The surface that this binder covers has two parts: an exposed strand with its flanking loops, and the face of a neighboring helix. Both belong to an ANTAR domain-containing protein from Actinomycetes. The binder, a miniprotein of 73 residues, lays its first strand along the target's strand and its second helix against the target's helix. All structures and binding effects described here are predictions, not measurements, and may be mistaken.

Target sequence: MISPSGENDRRAFVRQLIDRQPADLGLLQRVCLAAVEALSATGSGISVMTGDGTRGACAASDPWSERVEELQFVLGEGPCIDAFAARRPVLTPDLSDAGRYRWPFYGPAARDDGVRAVFAFPLQVGAARLGVMDIFRDRAGPLNGVELQTAFTLTEVTVGALLDMEQREAGRDGDAGILDVSRRAELFQAQGMVMMQLGVSIGEALARMRAHAFARNRRLENVARDVVERRLRFDGRDE

Starting binder sequence: MSLEEKKEKKVEELLEEADEIEDPEEAENARAAVEAMRVLAKFLNPDDLDEDGELTTGVEYDGKEYSLTVKKD

A model of the two together, with the target as the first chain:
């Protein structure tokens, strides 16, 4: 049974595990290494994606994991793509028949590379979809209850850390996709907050943010940052 | 009945359905899917009610789709 204090302890453990990874590695790679250790996995991959499922960035615990993560985008199918589109985990404890049936190209290719189980967890906050974390095993079998709870804690902590890193200046001289994803993620989070403040659709929330930005000659990205950092509210509270 | 009590009642109902599955592997998969949804249900936001006043979460497990739906009081 998980109490509120037990959940906080799990979050702290996961953060410490990520922080203990080699300091010269990027955030996403450190998360992948932490996931391998915490879940007794063979490997892990993370894809940061746009709202249409286009990969903006990828990280992995090792070259094998990088290959099997990226294969999904080369082939245009796979557990990562399904999890992102459906906004729910795709848990495949035995890639044999399910992989072939569900992913006629990715399944056989991943099996040929030694994948036997794949667990895909969306990285998302509110209405915003940031990407997916994949856990790969070279043996069939489920994640047990403790492993499932740990995996979901990893996704929660990773979303928080990713947003913090992306907001500061992640990818300044790197992949343009990383910069686009960071700006999009902050905008999506702000949209979700404005949706809740006003009780309106995501499209109306965006329109209200754009109108505010235009009226005050501000960039939309700066308006979004003010909303996320609670310096700006659209409901009139805490004026 | 509170929303949290409704979530737990629905989890219990789904576990009972899984217990009635004859194939042990299929029953184990259904239980694992329900356990994943129990964790996901912690993140159901009462403000995300659909047109019927329901909240839904789900998982795809071993190629099959599972969902958990609760209705706010």
């Amino acid at each position: 049974m998980i109490s509120p204090s037990g959940e906080n302890d799990r979050r702290a453990f996961v953060r410490q595990l990520i922080d203990r990874q080699p300091a010269d590695l990027g955030l996403l790679q450190r998360v992948c290494l932490a996931a391998v250790e915490a879940l007794s996995a063979t490997g892990s991959g993370i894809s940061v994606m746009t709202g249409d499922g286009t990969r903006g960035a990828c990280a992995a615990s090792d070259p094998w994991s990088e290959r099997v993560e990226e294969l999904q985008f080369v082939l245009g199918e796979g557990p990562c793509i399904d999890a992102f589109a459906a906004r729910r985990p795709v848990l495949t404890p035995d890639l044999s028949d399910a992989g072939r049936y569900r992913w006629p190209f990715y399944g056989p290719a991943a099996r040929d590379d030694g994948v036997r189980a794949v667990f895909a967890f969306p990285l998302q906050v509110g209405a915003a979809r940031l990407g997916v974390m994949d856990i790969f095993r070279d043996r069939a079998g489920p994640l047990n209850g403790v492993e499932l709870q740990t995996a979901f804690t990893l996704t929660e902590v990773t979303v928080g850390a990713l947003l913090d890193m992306e907001q500061r200046e992640a990818g300044r001289d790197g992949d343009a996709g990383i910069l686009d994803v960071s700006r999009r993620a902050e905008l999506f989070q702000a949209q979700g907050m404005v949706m809740m403040q006003l009780g309106v659709s995501i499209g109306e929330a965006l329109a209200r943010m754009r109108a505010h930005a235009f009226a005050r000659n501000r960039r939309l990205e700066n308006v979004a940052r003010d909303v996320v950092e609670r310096r700006l509210r659209f409901d009139g509270r805490d004026e | 009945m509170s929303l949290e009590e409704k979530k737990e009642k629905k989890v219990e109902e789904l576990l009972e359905e899984a217990d009635e599955i004859e194939d042990p592997e299929e029953a184990e998969n259904a239980r694992a899917a329900v356990e994943a949804m129990r964790v996901l249900a912690k993140f159901l936001n009462p403000d995300d009610l659909d047109e019927d006043g329901e909240l839904t979460t789900g998982v795809e497990y071993d190629g099959k789709e599972y969902s958990l739906t609760v209705k706010k009081d």

Each trial modifies the parent sequence, meaning the best design found up to that point, and is judged against it.

Trial 1 changes Gly63 to Phe. This glycine lies in the loop after the binder's first strand, where it grazes the target's Ala98 and Arg102. The substitution is predicted to destabilize the complex severely. No reliable bound arrangement emerges for the variant, so its contacts cannot be read. The loop may accommodate a large hydrophobic ring poorly, but this is only an inference.

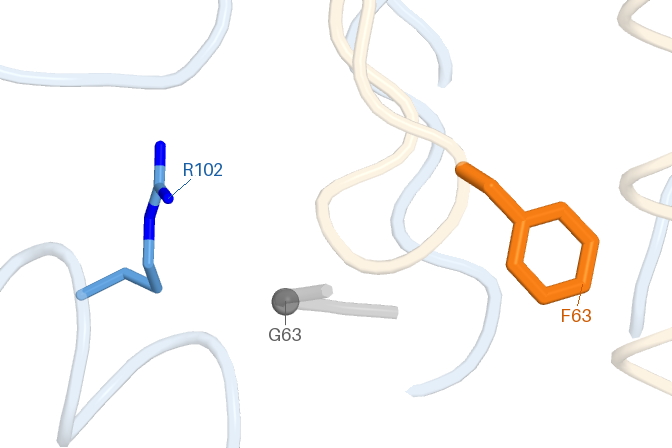
Gly63 to Phe, overlaid on the parent's pose near target Arg102, with the old residue in gray, the new side chain in orange and the target in blue. Each close-up shows one of several predicted models, with close polar atoms joined by dashes; the text goes by what most predictions agree on, which may be fewer bonds.

Trial 2 changes the same lightly touching residue, Gly63, to Glu. Introduced into the parent sequence, this substitution leaves predicted binding essentially unaltered. The glutamate rests against the target's Ala98, while on the binder's helix Val39 gains contact with target Leu148 and Phe43 with target Phe152. Position 63 can evidently carry a side chain, although the added contacts bring no net benefit and Gly63 stays.

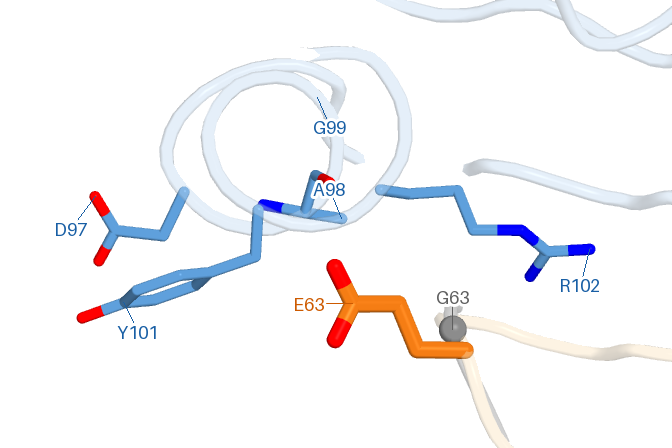
Gly63 to Glu, shown with target Asp97, Ala98, Tyr101 and Arg102.

Trial 3 changes Tyr61 to Val. The tyrosine projects from the binder's first strand and lies against the target's Leu91 and Pro93. With valine here, the modelled binder holds the target far less firmly. The new side chain only just reaches those two residues. Valine suits a strand well, so the likely cause is the loss of the broad ring that covered this nonpolar patch.

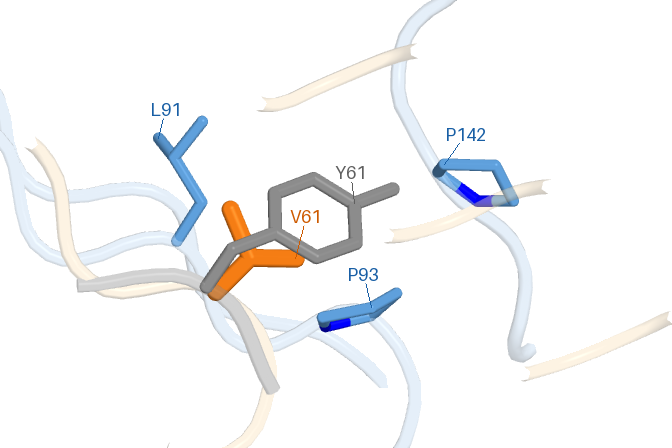
Tyr61 to Val, shown with target Leu91, Pro93 and Pro142.

Trial 4 combines Ala36 to Leu with Glu65 to Gln. Ala36, in the binder's second helix, sits against target Leu148, and Glu65, in the second strand, brushes target Arg88. One would expect this variant to bind much more weakly than the parent sequence. Leu36 touches both Leu91 and Leu148 of the target, Gln65 skims Arg88 and Arg102, and binder Phe43 gains contact with target Phe152. These contacts do not explain the loss. Removing a negative charge near two arginines could contribute, but the effects of the two substitutions cannot be separated here.

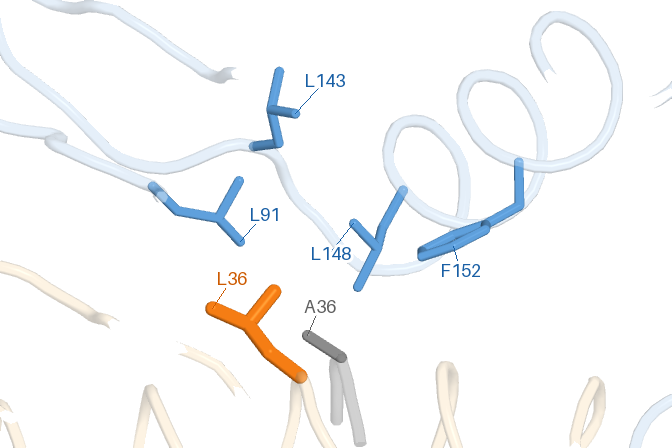
Ala36 to Leu, shown with target Leu91, Leu143, Leu148 and Phe152.

Trial 5 changes Gly63, the loop residue at the fringe of target Ala98 and Arg102, to Ala. The computed outcome is a greatly destabilized complex. As with phenylalanine, no dependable binding pose is found. Neither bulk nor a strict need for glycine accounts for this, since the larger glutamate is tolerated. The loop may dislike nonpolar side chains, though the cause remains uncertain.

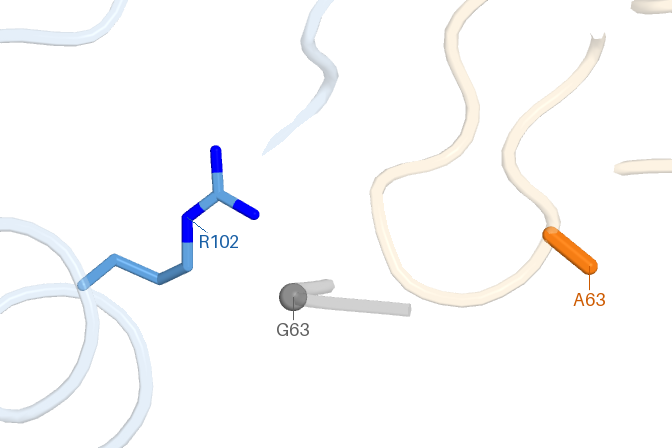
Gly63 to Ala, overlaid on the parent's pose near target Arg102.

Trial 6 changes Lys42 to Gln. The lysine, in the binder's second helix, forms a salt bridge with target Glu7. Placed in the parent sequence, the substitution boosts predicted binding. Gln42 gives up the salt bridge, but it lies against target Ile2 and forms a hydrogen bond with target Gln149. Binder Val39 and Phe43 also gain contact with target Leu148 and Phe152, respectively, while binder Glu25 comes near the like-charged target Asp97. An exposed salt bridge is often worth little because water competes for both charges, and a neutral amide may fit this edge better. The variant becomes the parent sequence.

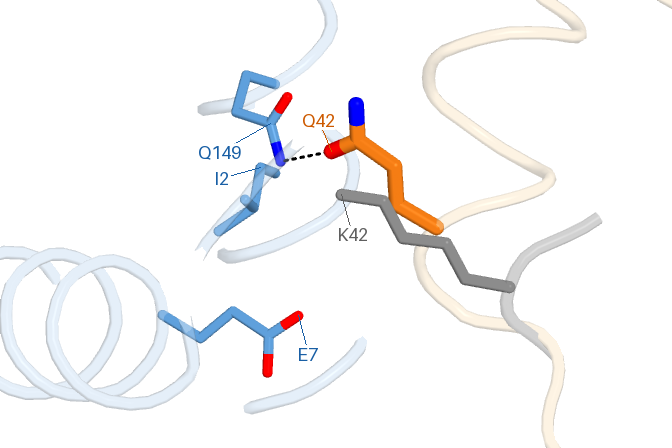
Lys42 to Gln, shown with target Ile2, Glu7 and Gln149.

Trial 7 changes Thr57 to Val, at a position in the binder's first strand that has no persistent contact with the target. With this substitution, the binder is predicted to hold the target more firmly. Val57 makes no lasting contact either. Elsewhere, the unfavorable approach of binder Glu25 to target Asp97 disappears, as does the contact between binder Gln42 and target Ile2. The effect is presumably indirect: exchanging a hydroxyl for a methyl group may steady the strand that meets the target. Val57 is carried forward.

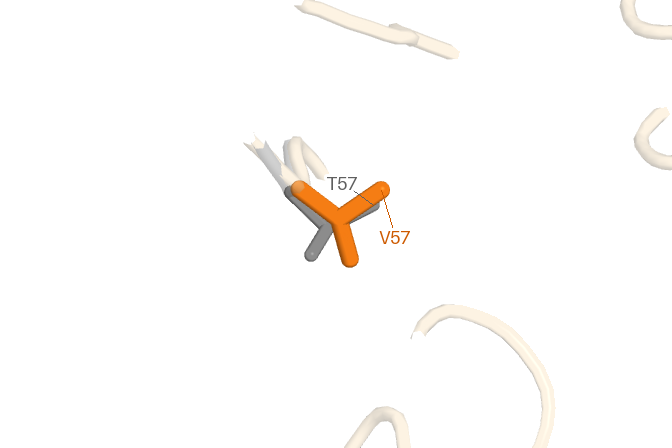
Thr57 to Val, with no target residue near enough to be drawn.

Trial 8 changes Tyr66 to Pro. The tyrosine belongs to the binder's second strand and makes only glancing contact with target Arg88. Compared with the parent sequence, the variant is expected to bind far more weakly. Pro66 has no stable contact with the target, but so small a loss at the interface seems an insufficient reason. Proline lacks a backbone NH and restricts backbone angles, so it probably disrupts the binder's own sheet.

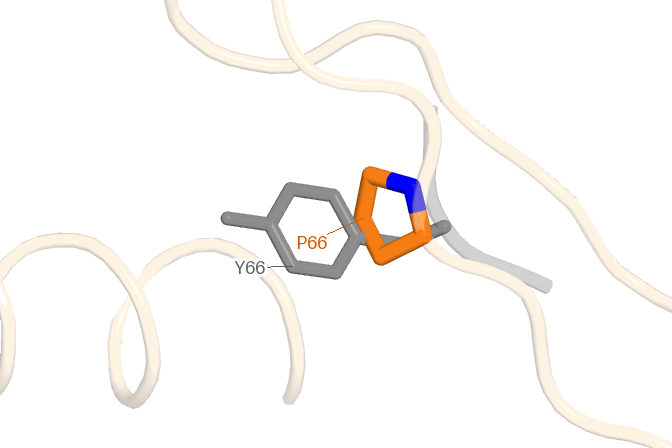
Tyr66 to Pro, with no target residue within drawing range.

Trial 9 combines Leu40 to Tyr with Pro46 to Glu. Leu40, in the second helix, contacts the target's Pro89 and Phe152, whereas Pro46 lies in a loop and does not steadily touch the target. Together, the substitutions are predicted to stabilize the complex. Tyr40 keeps both nonpolar contacts and adds a hydrogen bond to target Gln124, while Glu46 stays out of the interface. Binder Gln42 regains target Ile2, and binder Glu35 draws away from target Gly145. A ring tipped with a hydroxyl plausibly suits a hydrophobic patch with a polar rim, but the gain can be assigned only to the pair. Both substitutions enter the parent sequence.

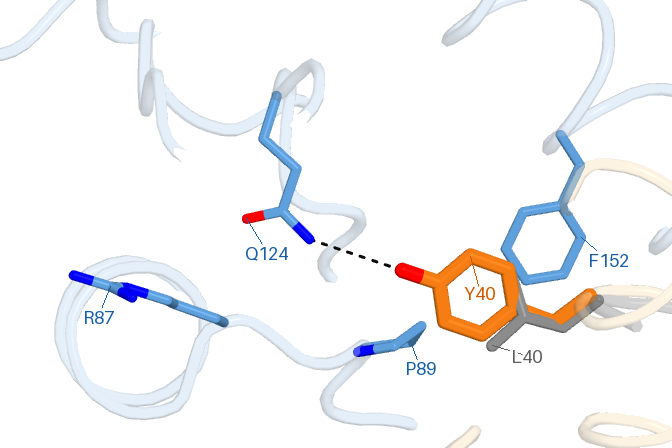
Leu40 to Tyr, shown with target Arg87, Pro89, Gln124 and Phe152.

Trial 10 changes Ala36, the small helix residue facing target Leu148, to Met. In the parent sequence, this substitution impairs predicted binding. Met36 reaches target Leu91 as well as Leu148, so lost contact is not the explanation. A long, flexible side chain may pay more to be ordered here than it recovers in packing.

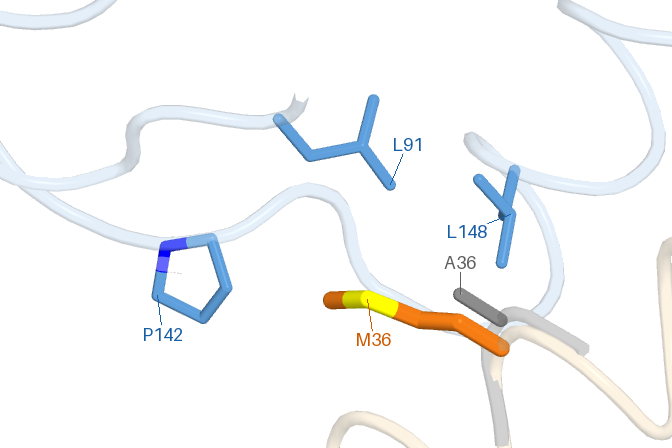
Ala36 to Met, shown with target Leu91, Pro142 and Leu148.

Trial 11 combines Gly58 to Ser with Asp62 to Asn. Gly58, in the first strand, lightly touches target Arg88 and Pro89. Asp62, just beyond that strand, makes a backbone hydrogen bond with target Leu91 and rests on Pro93. With both substitutions, the modelled binder holds the target about as firmly as before. The new residues reproduce the old contacts, and binder Gln42 shows its hydrogen bond to target Gln149 again. Because the bond at position 62 uses main-chain atoms, it probably has little need of the side chain's charge. Neither substitution is kept.

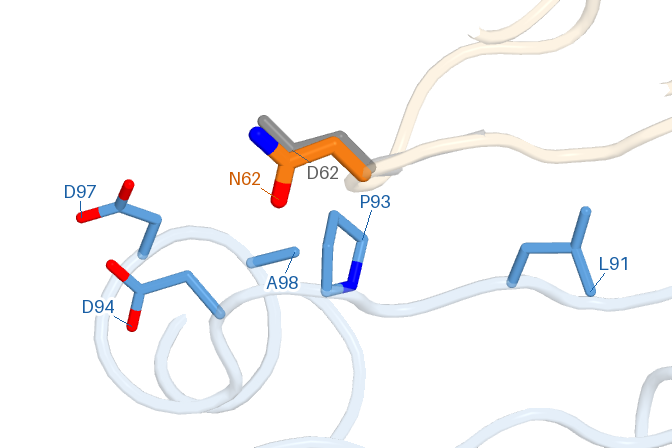
Asp62 to Asn, shown with target Leu91, Pro93, Asp94 and Asp97.

Trial 12 combines Glu60 to Phe with Asp62 to Glu. Glu60, in the first strand, makes backbone hydrogen bonds with target Pro89 and Leu91, contacts Val90, and forms a salt bridge with Arg102 while lying close to the like-charged Asp82. Asp62 meets target Leu91 and Pro93. One would expect the variant to bind about as tightly as the parent sequence. Phe60 loses both the salt bridge and the repulsion, and spreads over target Ala86, Arg88, Val90 and Arg102. Glu62 extends to target Asp94, bonding to its backbone but approaching its negative charge. Gains and losses may cancel, and the backbone pairing survives at both positions. The parent sequence stands.

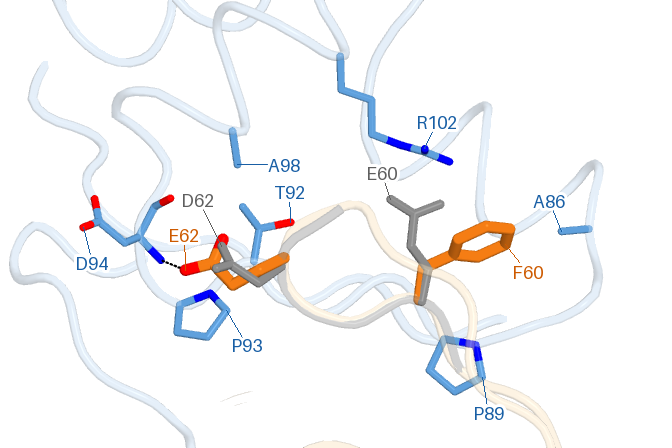
Glu60 to Phe and Asp62 to Glu, shown with target Ala86, Pro89, Pro93, Asp94 and Arg102.

Trial 13 combines Glu35 to Ala with Phe43 to Leu, both in the second helix. Glu35 skims target Gly145 and Leu148, while Phe43 lies against target Glu7, Gln149, Phe152, Thr153 and Glu156. The pair is predicted to destabilize the complex. Ala35 still grazes Leu148, but Leu43 retains only Phe152. The shrunken footprint at position 43 is the likelier cause, although neither substitution is tested alone.

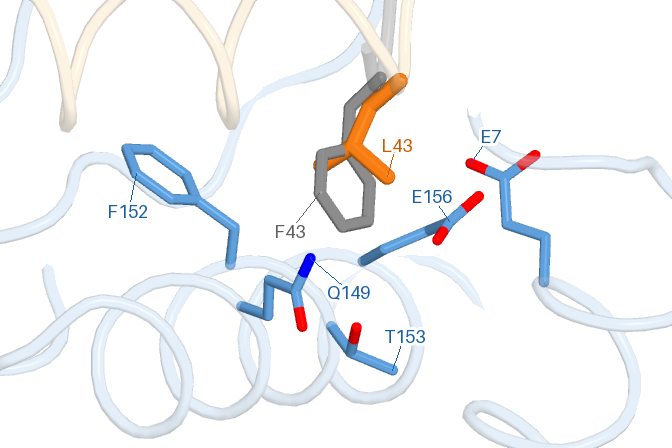
Phe43 to Leu, shown with target Glu7, Gln149, Phe152, Thr153 and Glu156.

Trial 14 changes Asp62 to Glu by itself, at the position that bonds to the backbone of target Leu91 and touches Pro93. This substitution makes no appreciable difference to predicted binding. Glu62 keeps those contacts and again adds a hydrogen bond to the backbone of target Asp94, perhaps offset by repulsion between the two carboxylates. The result suggests that Phe60 in trial 12 is also roughly neutral. Asp62 remains.

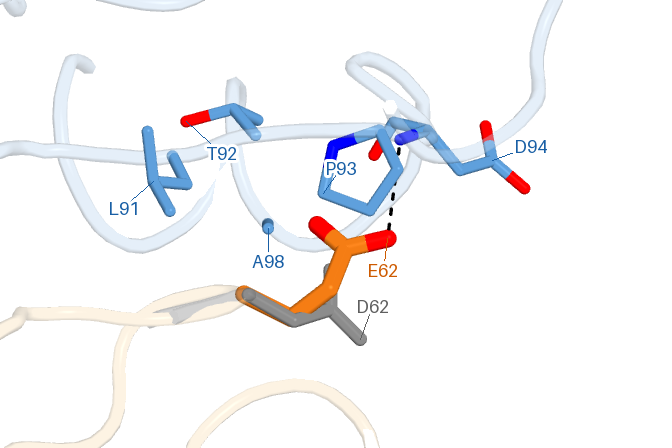
Asp62 to Glu, shown with target Leu91, Pro93, Asp94 and Ala98.

Trial 15 combines Ala36 to Leu with Gly58 to Ala. Ala36 contacts target Leu148, and Gly58 sits at the margin of target Arg88 and Pro89. With these substitutions, the binder is computed to hold the target about as firmly as its parent does. Leu36 touches target Leu91, Leu148 and Phe152, and Ala58 makes the same faint contacts as glycine. Leucine can therefore be accommodated at position 36, so the loss in trial 4 may reflect Gln65 or the different parent sequence. Neither substitution is adopted.

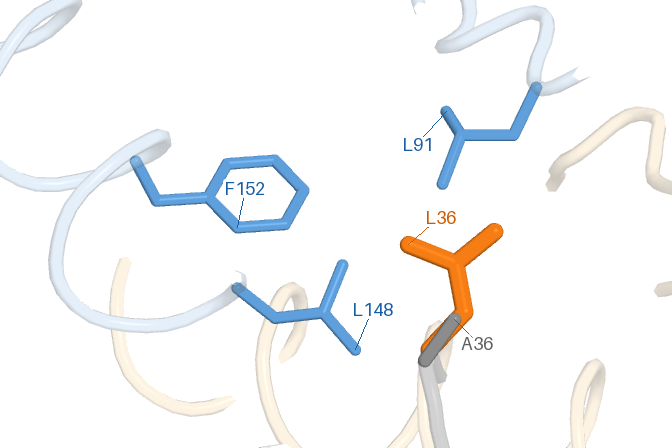
Ala36 to Leu, shown with target Leu91, Leu148 and Phe152.

The best design overall is the one from trial 9, which carries Leu40 to Tyr, Lys42 to Gln, Pro46 to Glu and Thr57 to Val. It is predicted to bind far better than the starting design, and its interface is modelled with confidence.

Final binder sequence: MSLEEKKEKKVEELLEEADEIEDPEEAENARAAVEAMRVYAQFLNEDDLDEDGELTVGVEYDGKEYSLTVKKD

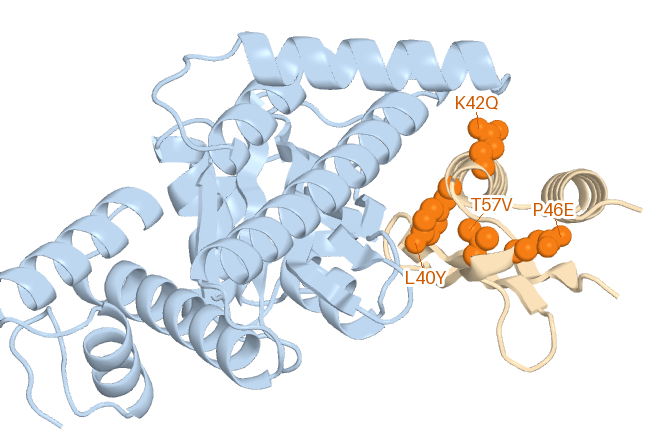
The final complex, with the target in pale blue, the binder in pale orange and the side chains that differ from the start as orange spheres.

Along the target's strand, the predictions favor backbone hydrogen bonds from binder positions 60 and 62 to target Pro89 and Leu91, with some freedom in the side chains at both positions. Binder Val59 rests on Pro89, and position 61 calls for a broad side chain such as tyrosine to cover Leu91 and Pro93.

On the target's helix, they favor nonpolar cover for Leu148 and Phe152, supplied by binder Ala36, Val39, Tyr40 and Phe43. Alanine suffices at position 36, where no larger residue brings a gain. The best design has an aromatic ring at 43 and a tyrosine at 40 that reaches target Gln124, although both positions are tested only in pairs. At the edge of this patch, glutamine is preferred to lysine at 42.

Away from direct contact, the predictions favor valine over threonine at 57. They argue against proline at 66 in the second strand, phenylalanine or alanine at 63, methionine at 36, and trimming the ring at 61 or, probably, at 43.